Designing a nanobody against phosphoenolpyruvate guanylyltransferase

The binder covers a patch of strands, loops and flanking helices on phosphoenolpyruvate guanylyltransferase from Conexibacter woesei, where charged side chains lie beside hydrophobic ones. All structures and outcomes here are computed predictions, with no binding experiments behind them.

Target: MSTFAILPVKRFEGAKGRLAGGLAAGPRRALAEAMYVDVLTALRRTQGVDRVLVLTADPGAQRVAEGYDAIPLDDPAEAGQNRAVMRGVAHARELGATRVLCLSGDTPMLDPADLDALLGRPRTADRYVVIVPDRHGEGTNGLLLCPPDGMKPSYGVDSCARHKALAEEAGLAVEIAEIPSVALDVDTPDDLDALRELIASRRGGAAHTRGMLNQLLRTNPKN

Starting nanobody: EVQLVESGGGLVQPGGSLTLSCAASGFTVSSYEMAWYRQAPGKKRELVAFILRLGTAKYMDSVKGRFTISRDNAKNSVYLQMNSLRAEDTAVYYCAALESYTGKLSWGQGTLVTVSS

This is the structural model for those sequences.
Amino acid sequence: MSTFAILPVKRFEGAKGRLAGGLAAGPRRALAEAMYVDVLTALRRTQGVDRVLVLTADPGAQRVAEGYDAIPLDDPAEAGQNRAVMRGVAHARELGATRVLCLSGDTPMLDPADLDALLGRPRTADRYVVIVPDRHGEGTNGLLLCPPDGMKPSYGVDSCARHKALAEEAGLAVEIAEIPSVALDVDTPDDLDALRELIASRRGGAAHTRGMLNQLLRTNPKN
Amino acid sequence: EVQLVESGGGLVQPGGSLTLSCAASGFTVSSYEMAWYRQAPGKKRELVAFILRLGTAKYMDSVKGRFTISRDNAKNSVYLQMNSLRAEDTAVYYCAALESYTGKLSWGQGTLVTVSS
Repeated sequence: MSTFAILPVKRFEGAKGRLAGGLAAGPRRALAEAMYVDVLTALRRTQGVDRVLVLTADPGAQRVAEGYDAIPLDDPAEAGQNRAVMRGVAHARELGATRVLCLSGDTPMLDPADLDALLGRPRTADRYVVIVPDRHGEGTNGLLLCPPDGMKPSYGVDSCARHKALAEEAGLAVEIAEIPSVALDVDTPDDLDALRELIASRRGGAAHTRGMLNQLLRTNPKN
Repeated sequence: EVQLVESGGGLVQPGGSLTLSCAASGFTVSSYEMAWYRQAPGKKRELVAFILRLGTAKYMDSVKGRFTISRDNAKNSVYLQMNSLRAEDTAVYYCAALESYTGKLSWGQGTLVTVSS
């Protein structure tokens, strides 16, 4: 079993536009970078992940990926998440992957132990998908595919239900796995509030994101 | 033009050792991720070990502790030291080079390793 993680990453310039009402562009970029580094850190510590492929046009993200033993792949067209993930899956197959784990760069609370539990769970089916929904049960924050080309991922609105339907059509055994450390992607002000609560209650992990948020909170703790 | 030439394969008894070599031309091995793959008869090609551009070596579980990948920049070569060989290690072994950012893979011709009593 050879499992490759697929991580599409947008340019940090202009990142997290939905947070613009509460954060200036500089802090938004810094938060996106911190979350990306924490996701890479968690993946590097995940025993069941053999390789990490980072698909990005951002030169800084490419260099960081190399420092975390990941493979940076250029994404010059930036044709959206679906195209980036498909290119990553195709390349992972060429490199010898027998399973892929598709993730997001904005799930900073990602826990290596939770990923290893997911990856190590015994399965009787030869062909399967595991769908890890977002905290609302609507989107997809994690997608484990065996084989890597078992179905064509289709991200976007209501992608959890759509991935389930596509997997059933492809004859894959379907598992929905609710994993709190994967469930929080940080995109909206409500997500940022949820992140603050998790960071306050959890010791360790997400060090760069934690440091960034602590810096932001020190100047105005009531906001 | 990128070329990779493997050598050092042969017949060896279980528990024996072999060193595979991969001579590269047309590029500098320190600028690429270098890897060894193998393909047993009737099986898919599988990753064995790789060495990152920055020098970190990684191994698949099936060979961890028995195989060592190394790189010699002066000779523009990559090696696979294989110890404690088992029958299941019988395969054609391929050297591969991964170009950063493009993701382009280049392959050698392969060298046969047979582990038999």

Numbering runs sequentially along each chain, not by an antibody scheme. Each round alters the running best, initially the starting nanobody.

1. Binder L52, in CDR2, rests against target D69, while binder S31 and A57 make no lasting contact. Is the interaction likely to be reinforced by S31D/L52Q/A57I? Yes, likely reinforced, and all three substitutions are kept. Q52 adds a hydrogen bond to the D69 backbone, and binder T56 and S100 now hydrogen-bond to target D69 and E66, respectively. A polar residue may suit this spot, but no single substitution can take the credit.

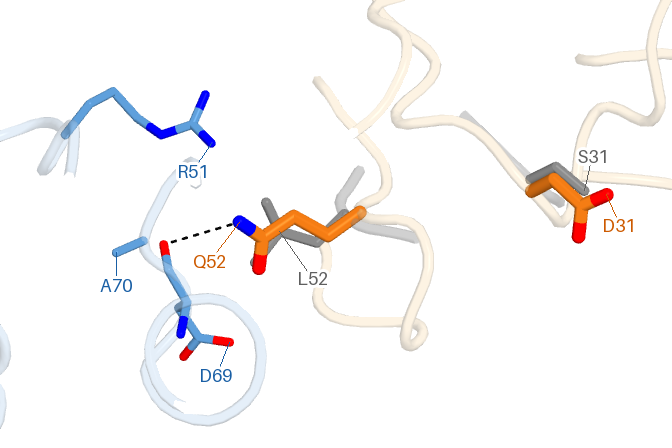
L52Q and S31D with target R51, D69 and A70, showing old side chains in gray, new ones in orange and target residues in blue. Only one of the repeated predictions is pictured each time, with dashes for its possible hydrogen bonds; the text follows the consensus of the predictions, so the two can differ.

2. Binder Q52 now leans on target D69 and bonds to its backbone. Any predicted binding penalty from Q52G? None; it's a bonus, and G52 is carried forward. Glycine only grazes D69, but the binder's R53 backbone bonds to it, while binder R53 and S100 lose their polar links to target E66. Removing the side chain may let the loop settle differently, though the contacts don't clearly explain the gain.

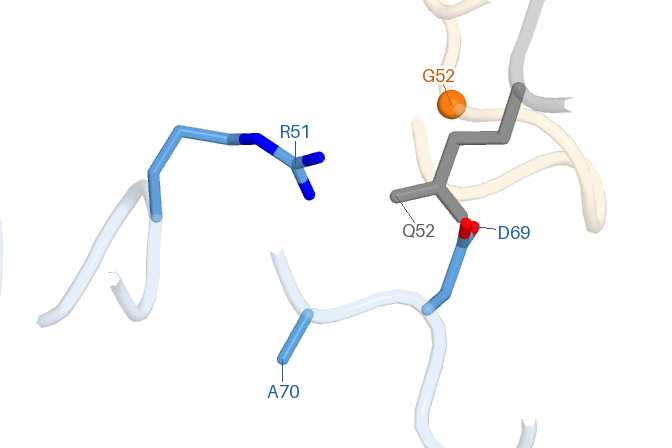
Q52G with target R51, D69 and A70.

3. Binder E33, in CDR1, forms a salt bridge with target R51 and lies against both R51 and I71. Does E33S weaken predicted binding? Yes, it does, so the running best stands. Serine still hydrogen-bonds to R51, but in this setting its short, neutral side chain probably cannot replace the lost packing and charge pairing.

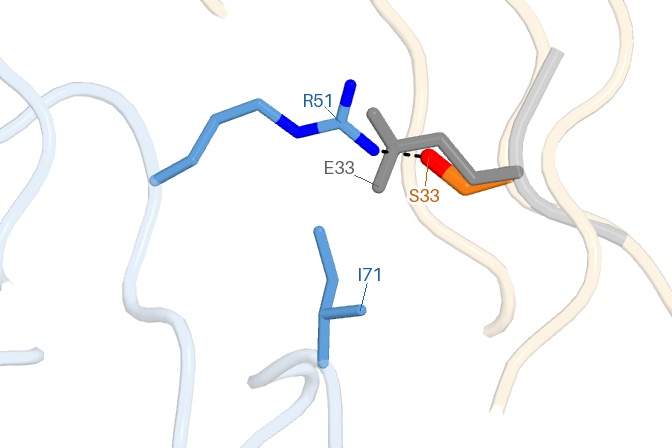
E33S with target R51 and I71.

4. Binder F50, in CDR2, covers target D50 and R51, and binder L98, in CDR3, nestles against target I71 and L95. What is the expected binding outcome of F50D/L98I? Probably much diminished binding, and the pair is dropped. No reliable binding arrangement emerges. The new aspartate may repel target D50, and isoleucine may fit differently from leucine, but their effects cannot be separated.

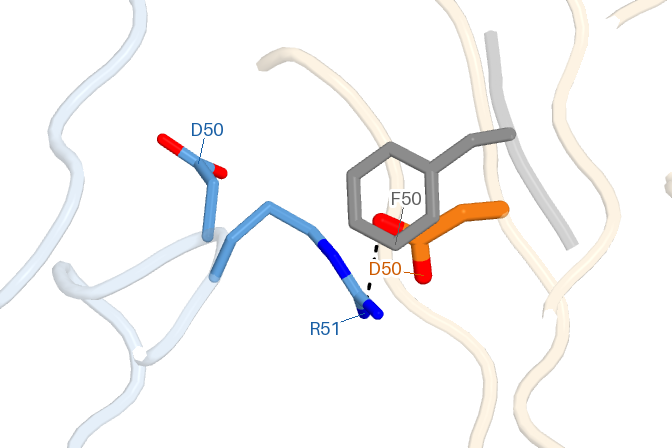
F50D with target D50 and R51.

5. Binder F50 still covers target D50 and R51, and binder G52 just brushes target D69. In your opinion, does F50W/G52Y push predicted affinity up or down? Neither direction, it seems, and the running best stays. W50 covers the same residues, while Y52 presses on D69 and bonds to its backbone. Binder R53 regains its salt bridge to target E66 but loses its backbone bond to D69, so gains and losses may cancel.

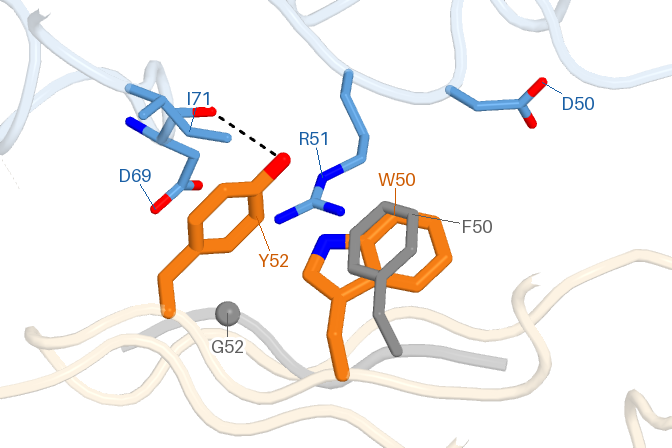
F50W/G52Y with target D50, R51, D69 and I71.

6. Binder K58, in CDR2, touches target D50. Binder Y101, in CDR3, lies across target Q62, E66 and P72, hydrogen-bonds to E66, and pairs backbone to backbone with P72 and D74. Does K58R/Y101K leave predicted binding intact? No, it impairs it severely, and neither substitution is kept. The binder cannot be placed with confidence. Losing the aromatic ring is a plausible cause, though the change at 58 could contribute.

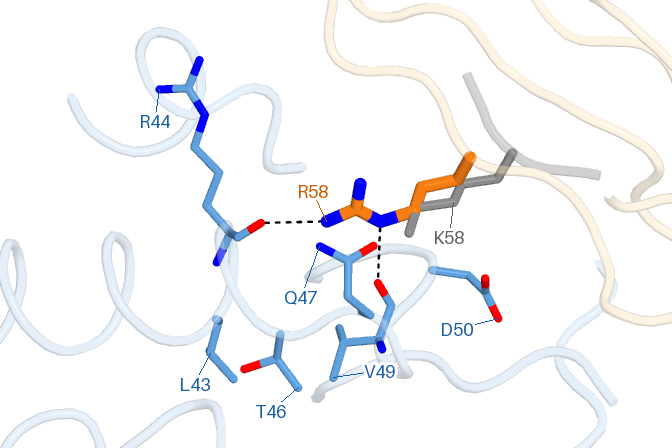
K58R with target R44, Q47, V49 and D50.

7. Binder I57, in CDR2, has no steady partner on the target. Is the interaction likely to be reinforced by I57T? No, likely left as is, and I57 remains. Threonine finds no partner either, which suggests that this side chain matters little to the interface.

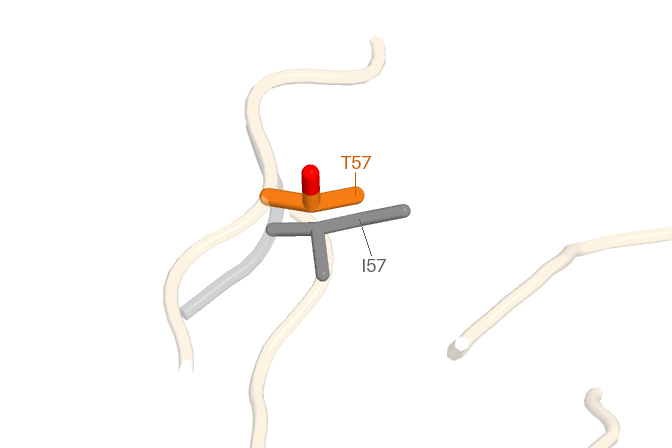
I57T, with no target residue near enough to draw.

8. Binder R53, in CDR2, holds target D69 through a backbone hydrogen bond. Any predicted binding penalty from R53K? None; it's a slight bonus, and K53 joins the running best. Lysine keeps that bond and adds a salt bridge to target E66. Making both at once may be the advantage, since arginine in earlier designs makes only one or the other.

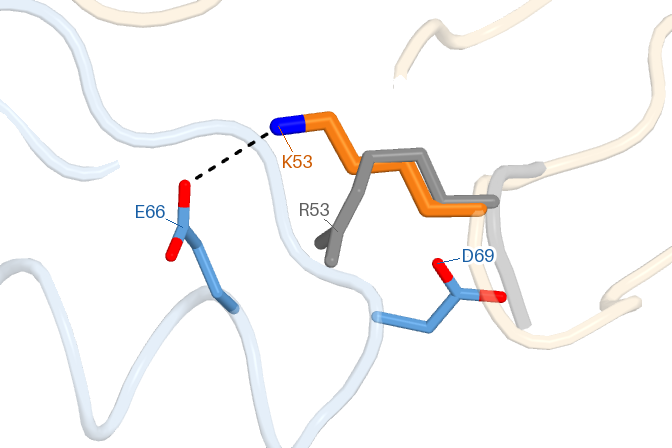
R53K with target E66 and D69.

9. Binder L98 sits against the hydrophobic target residues I71 and L95. Does L98A weaken predicted binding? Yes, greatly, so leucine stays. No dependable complex is found. Alanine is probably too short to cover this patch, and with only one substitution the loss can be traced to this position.

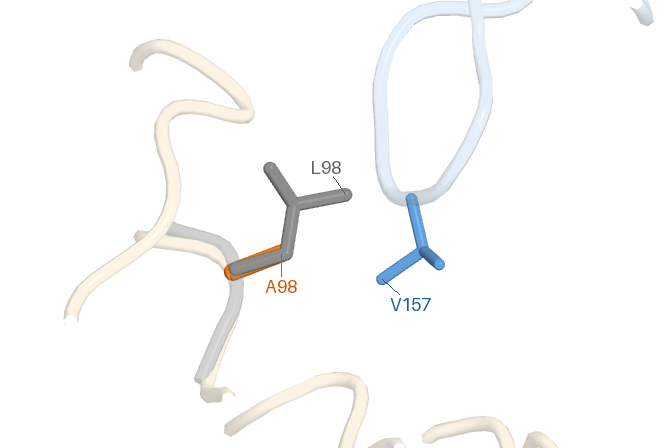
L98A with target V157, the old binder overlaid on the new pose.

10. Binder E33 pairs with target R51 and touches I71, while binder G52 hardly reaches target R51 and D69. What is the expected binding outcome of E33S/G52Q? Probably much improved binding, and both are adopted. S33 and Q52 each hydrogen-bond to R51, and Q52 also bonds to the D69 backbone and rests on I71. Earlier, serine loses ground beside G52, and glutamine trails glycine beside E33. The positions thus appear coupled, perhaps because a smaller residue at 33 gives glutamine room to reach R51.

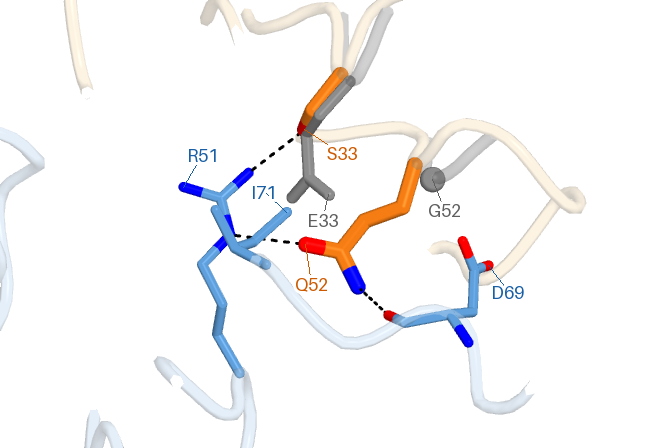
E33S/G52Q with target R51, D69 and I71.

11. The ring of binder F50 lies over target D50 and R51. Would you say F50E pushes predicted affinity up or down? Down, by a lot, and F50 is retained. Glutamate forms a salt bridge with R51, but binder S33 and Q52 lose their hydrogen bonds to that arginine. The new charge pair apparently cannot repay the loss of the ring and the disturbed network.

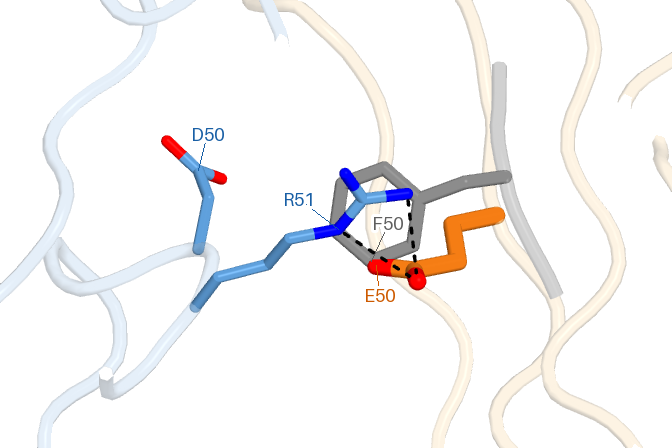
F50E with target D50 and R51.

12. Binder Y101 spans target Q62, E66 and P72, with backbone bonds to P72 and D74. Does Y101D leave predicted binding intact? No, it impairs it badly, and tyrosine stays. The binder's placement becomes uncertain. Aspartate offers little packing surface and is probably unwelcome near the target's acidic E66 and D74.

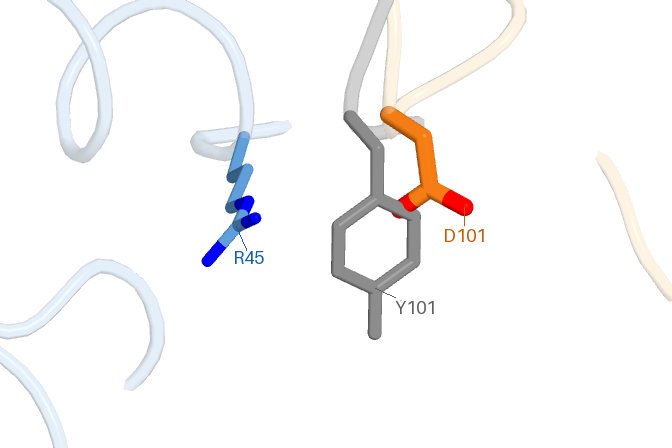
Y101D with target R45, the old binder overlaid on the new pose.

13. Binder L54, in CDR2, rests on target G67 and D69, and its backbone bonds to D69. Is the interaction likely to be reinforced by L54R? No, likely much undermined, and the substitution is discarded. Arginine keeps those contacts, but neighboring K53 loses its backbone bond to D69. The loop may have shifted, although the contacts hardly account for so large a drop.

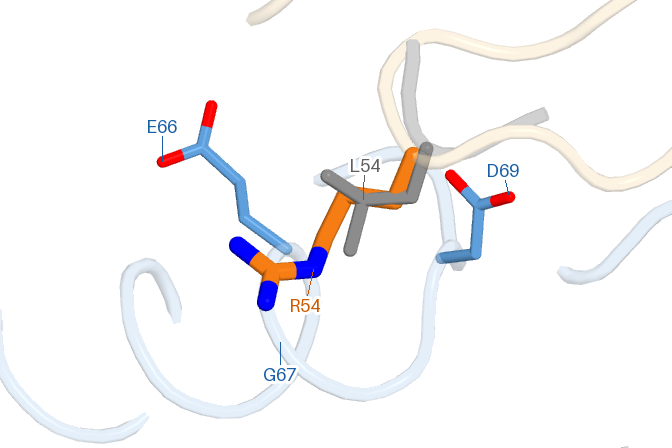
L54R with target E66, G67 and D69.

14. Binder K58 lies alongside target D50. Any predicted binding penalty from K58H? Yes, a heavy one, so lysine remains. The modelled complex is too uncertain to read contacts from. Shorter and mostly neutral, histidine may be a poor replacement for a flexible, positive side chain beside an aspartate.

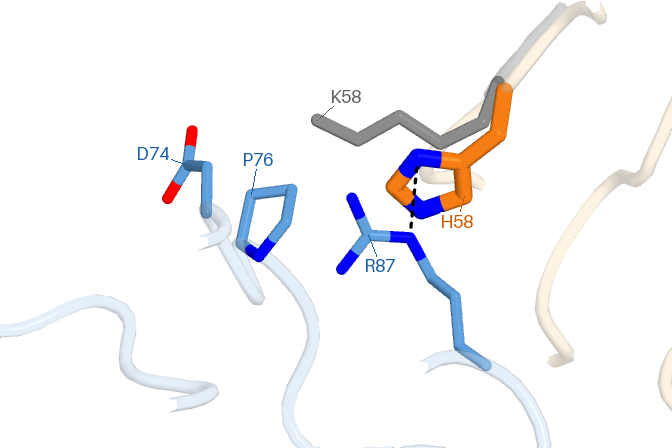
K58H with target D74, P76 and R87, the old binder overlaid on the new pose.

15. Binder Q52 links target R51, D69 and I71, binder S100 touches target P72, and binder Y101 engages target Q62, E66, P72 and D74. Does Q52W/S100Y/Y101M weaken predicted binding? Yes, sharply, and the running best is unchanged. No convincing fit is found. Added bulk, lost hydrogen bonds and the missing ring at 101 could each play a part.

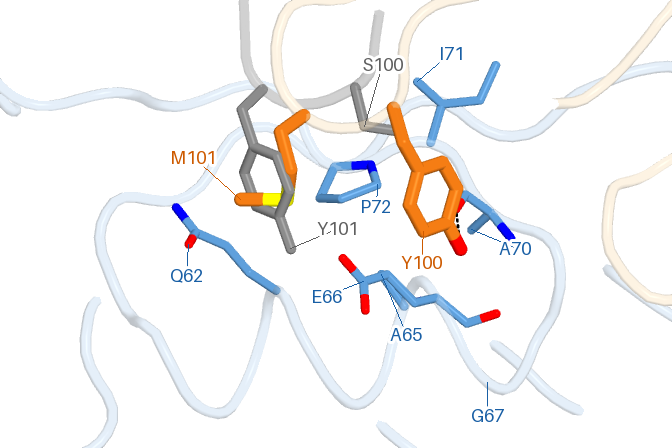
Y101M and S100Y with target Q62, E66, I71 and P72.

16. Binder T56, in CDR2, sits against target D69 and hydrogen-bonds to it through both backbone and side chain. What is the expected binding outcome of T56H? Probably greatly diminished binding, so threonine is kept. Histidine still touches D69, but those bonds vanish, as do the bonds from binder K53 to D69 and from binder Q52 to target R51. The small hydroxyl side chain likely helps organize the loop around D69.

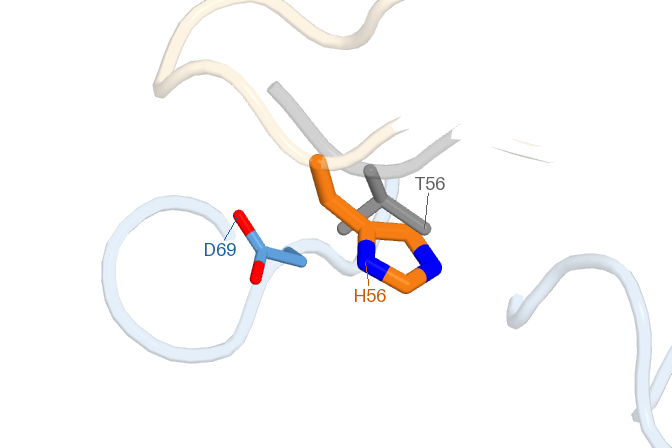
T56H with target D69.

The best design overall comes from round 10. It carries S31D/E33S/L52Q/R53K/A57I and is predicted to bind far better than the starting nanobody.

Final nanobody: EVQLVESGGGLVQPGGSLTLSCAASGFTVSDYSMAWYRQAPGKKRELVAFIQKLGTIKYMDSVKGRFTISRDNAKNSVYLQMNSLRAEDTAVYYCAALESYTGKLSWGQGTLVTVSS

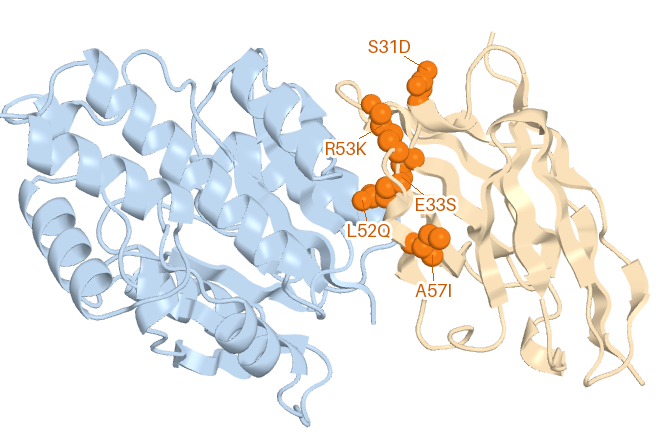
The whole final complex, with the target in pale blue, the binder in pale orange and side chains that differ from the start as orange spheres.

Against this target, the predictions favor a binder whose CDR2 surrounds target D69 with backbone hydrogen bonds from positions 53 to 56, helped by leucine at 54 and a small hydroxyl side chain at 56. They favor serine at 33 together with glutamine at 52 to hold target R51, and an aromatic ring at 50 over target D50 and R51. Lysine suits binder position 58, beside target D50, and is slightly preferred to arginine at 53, facing target E66. In CDR3, they favor leucine at 98 against target I71 and L95, and tyrosine at 101 across target Q62, E66 and P72.

The predictions disfavor acidic replacements for the rings at binder positions 50 and 101, alanine at 98, arginine at 54, histidine at 56 or 58, and serine at 33 when position 52 is glycine.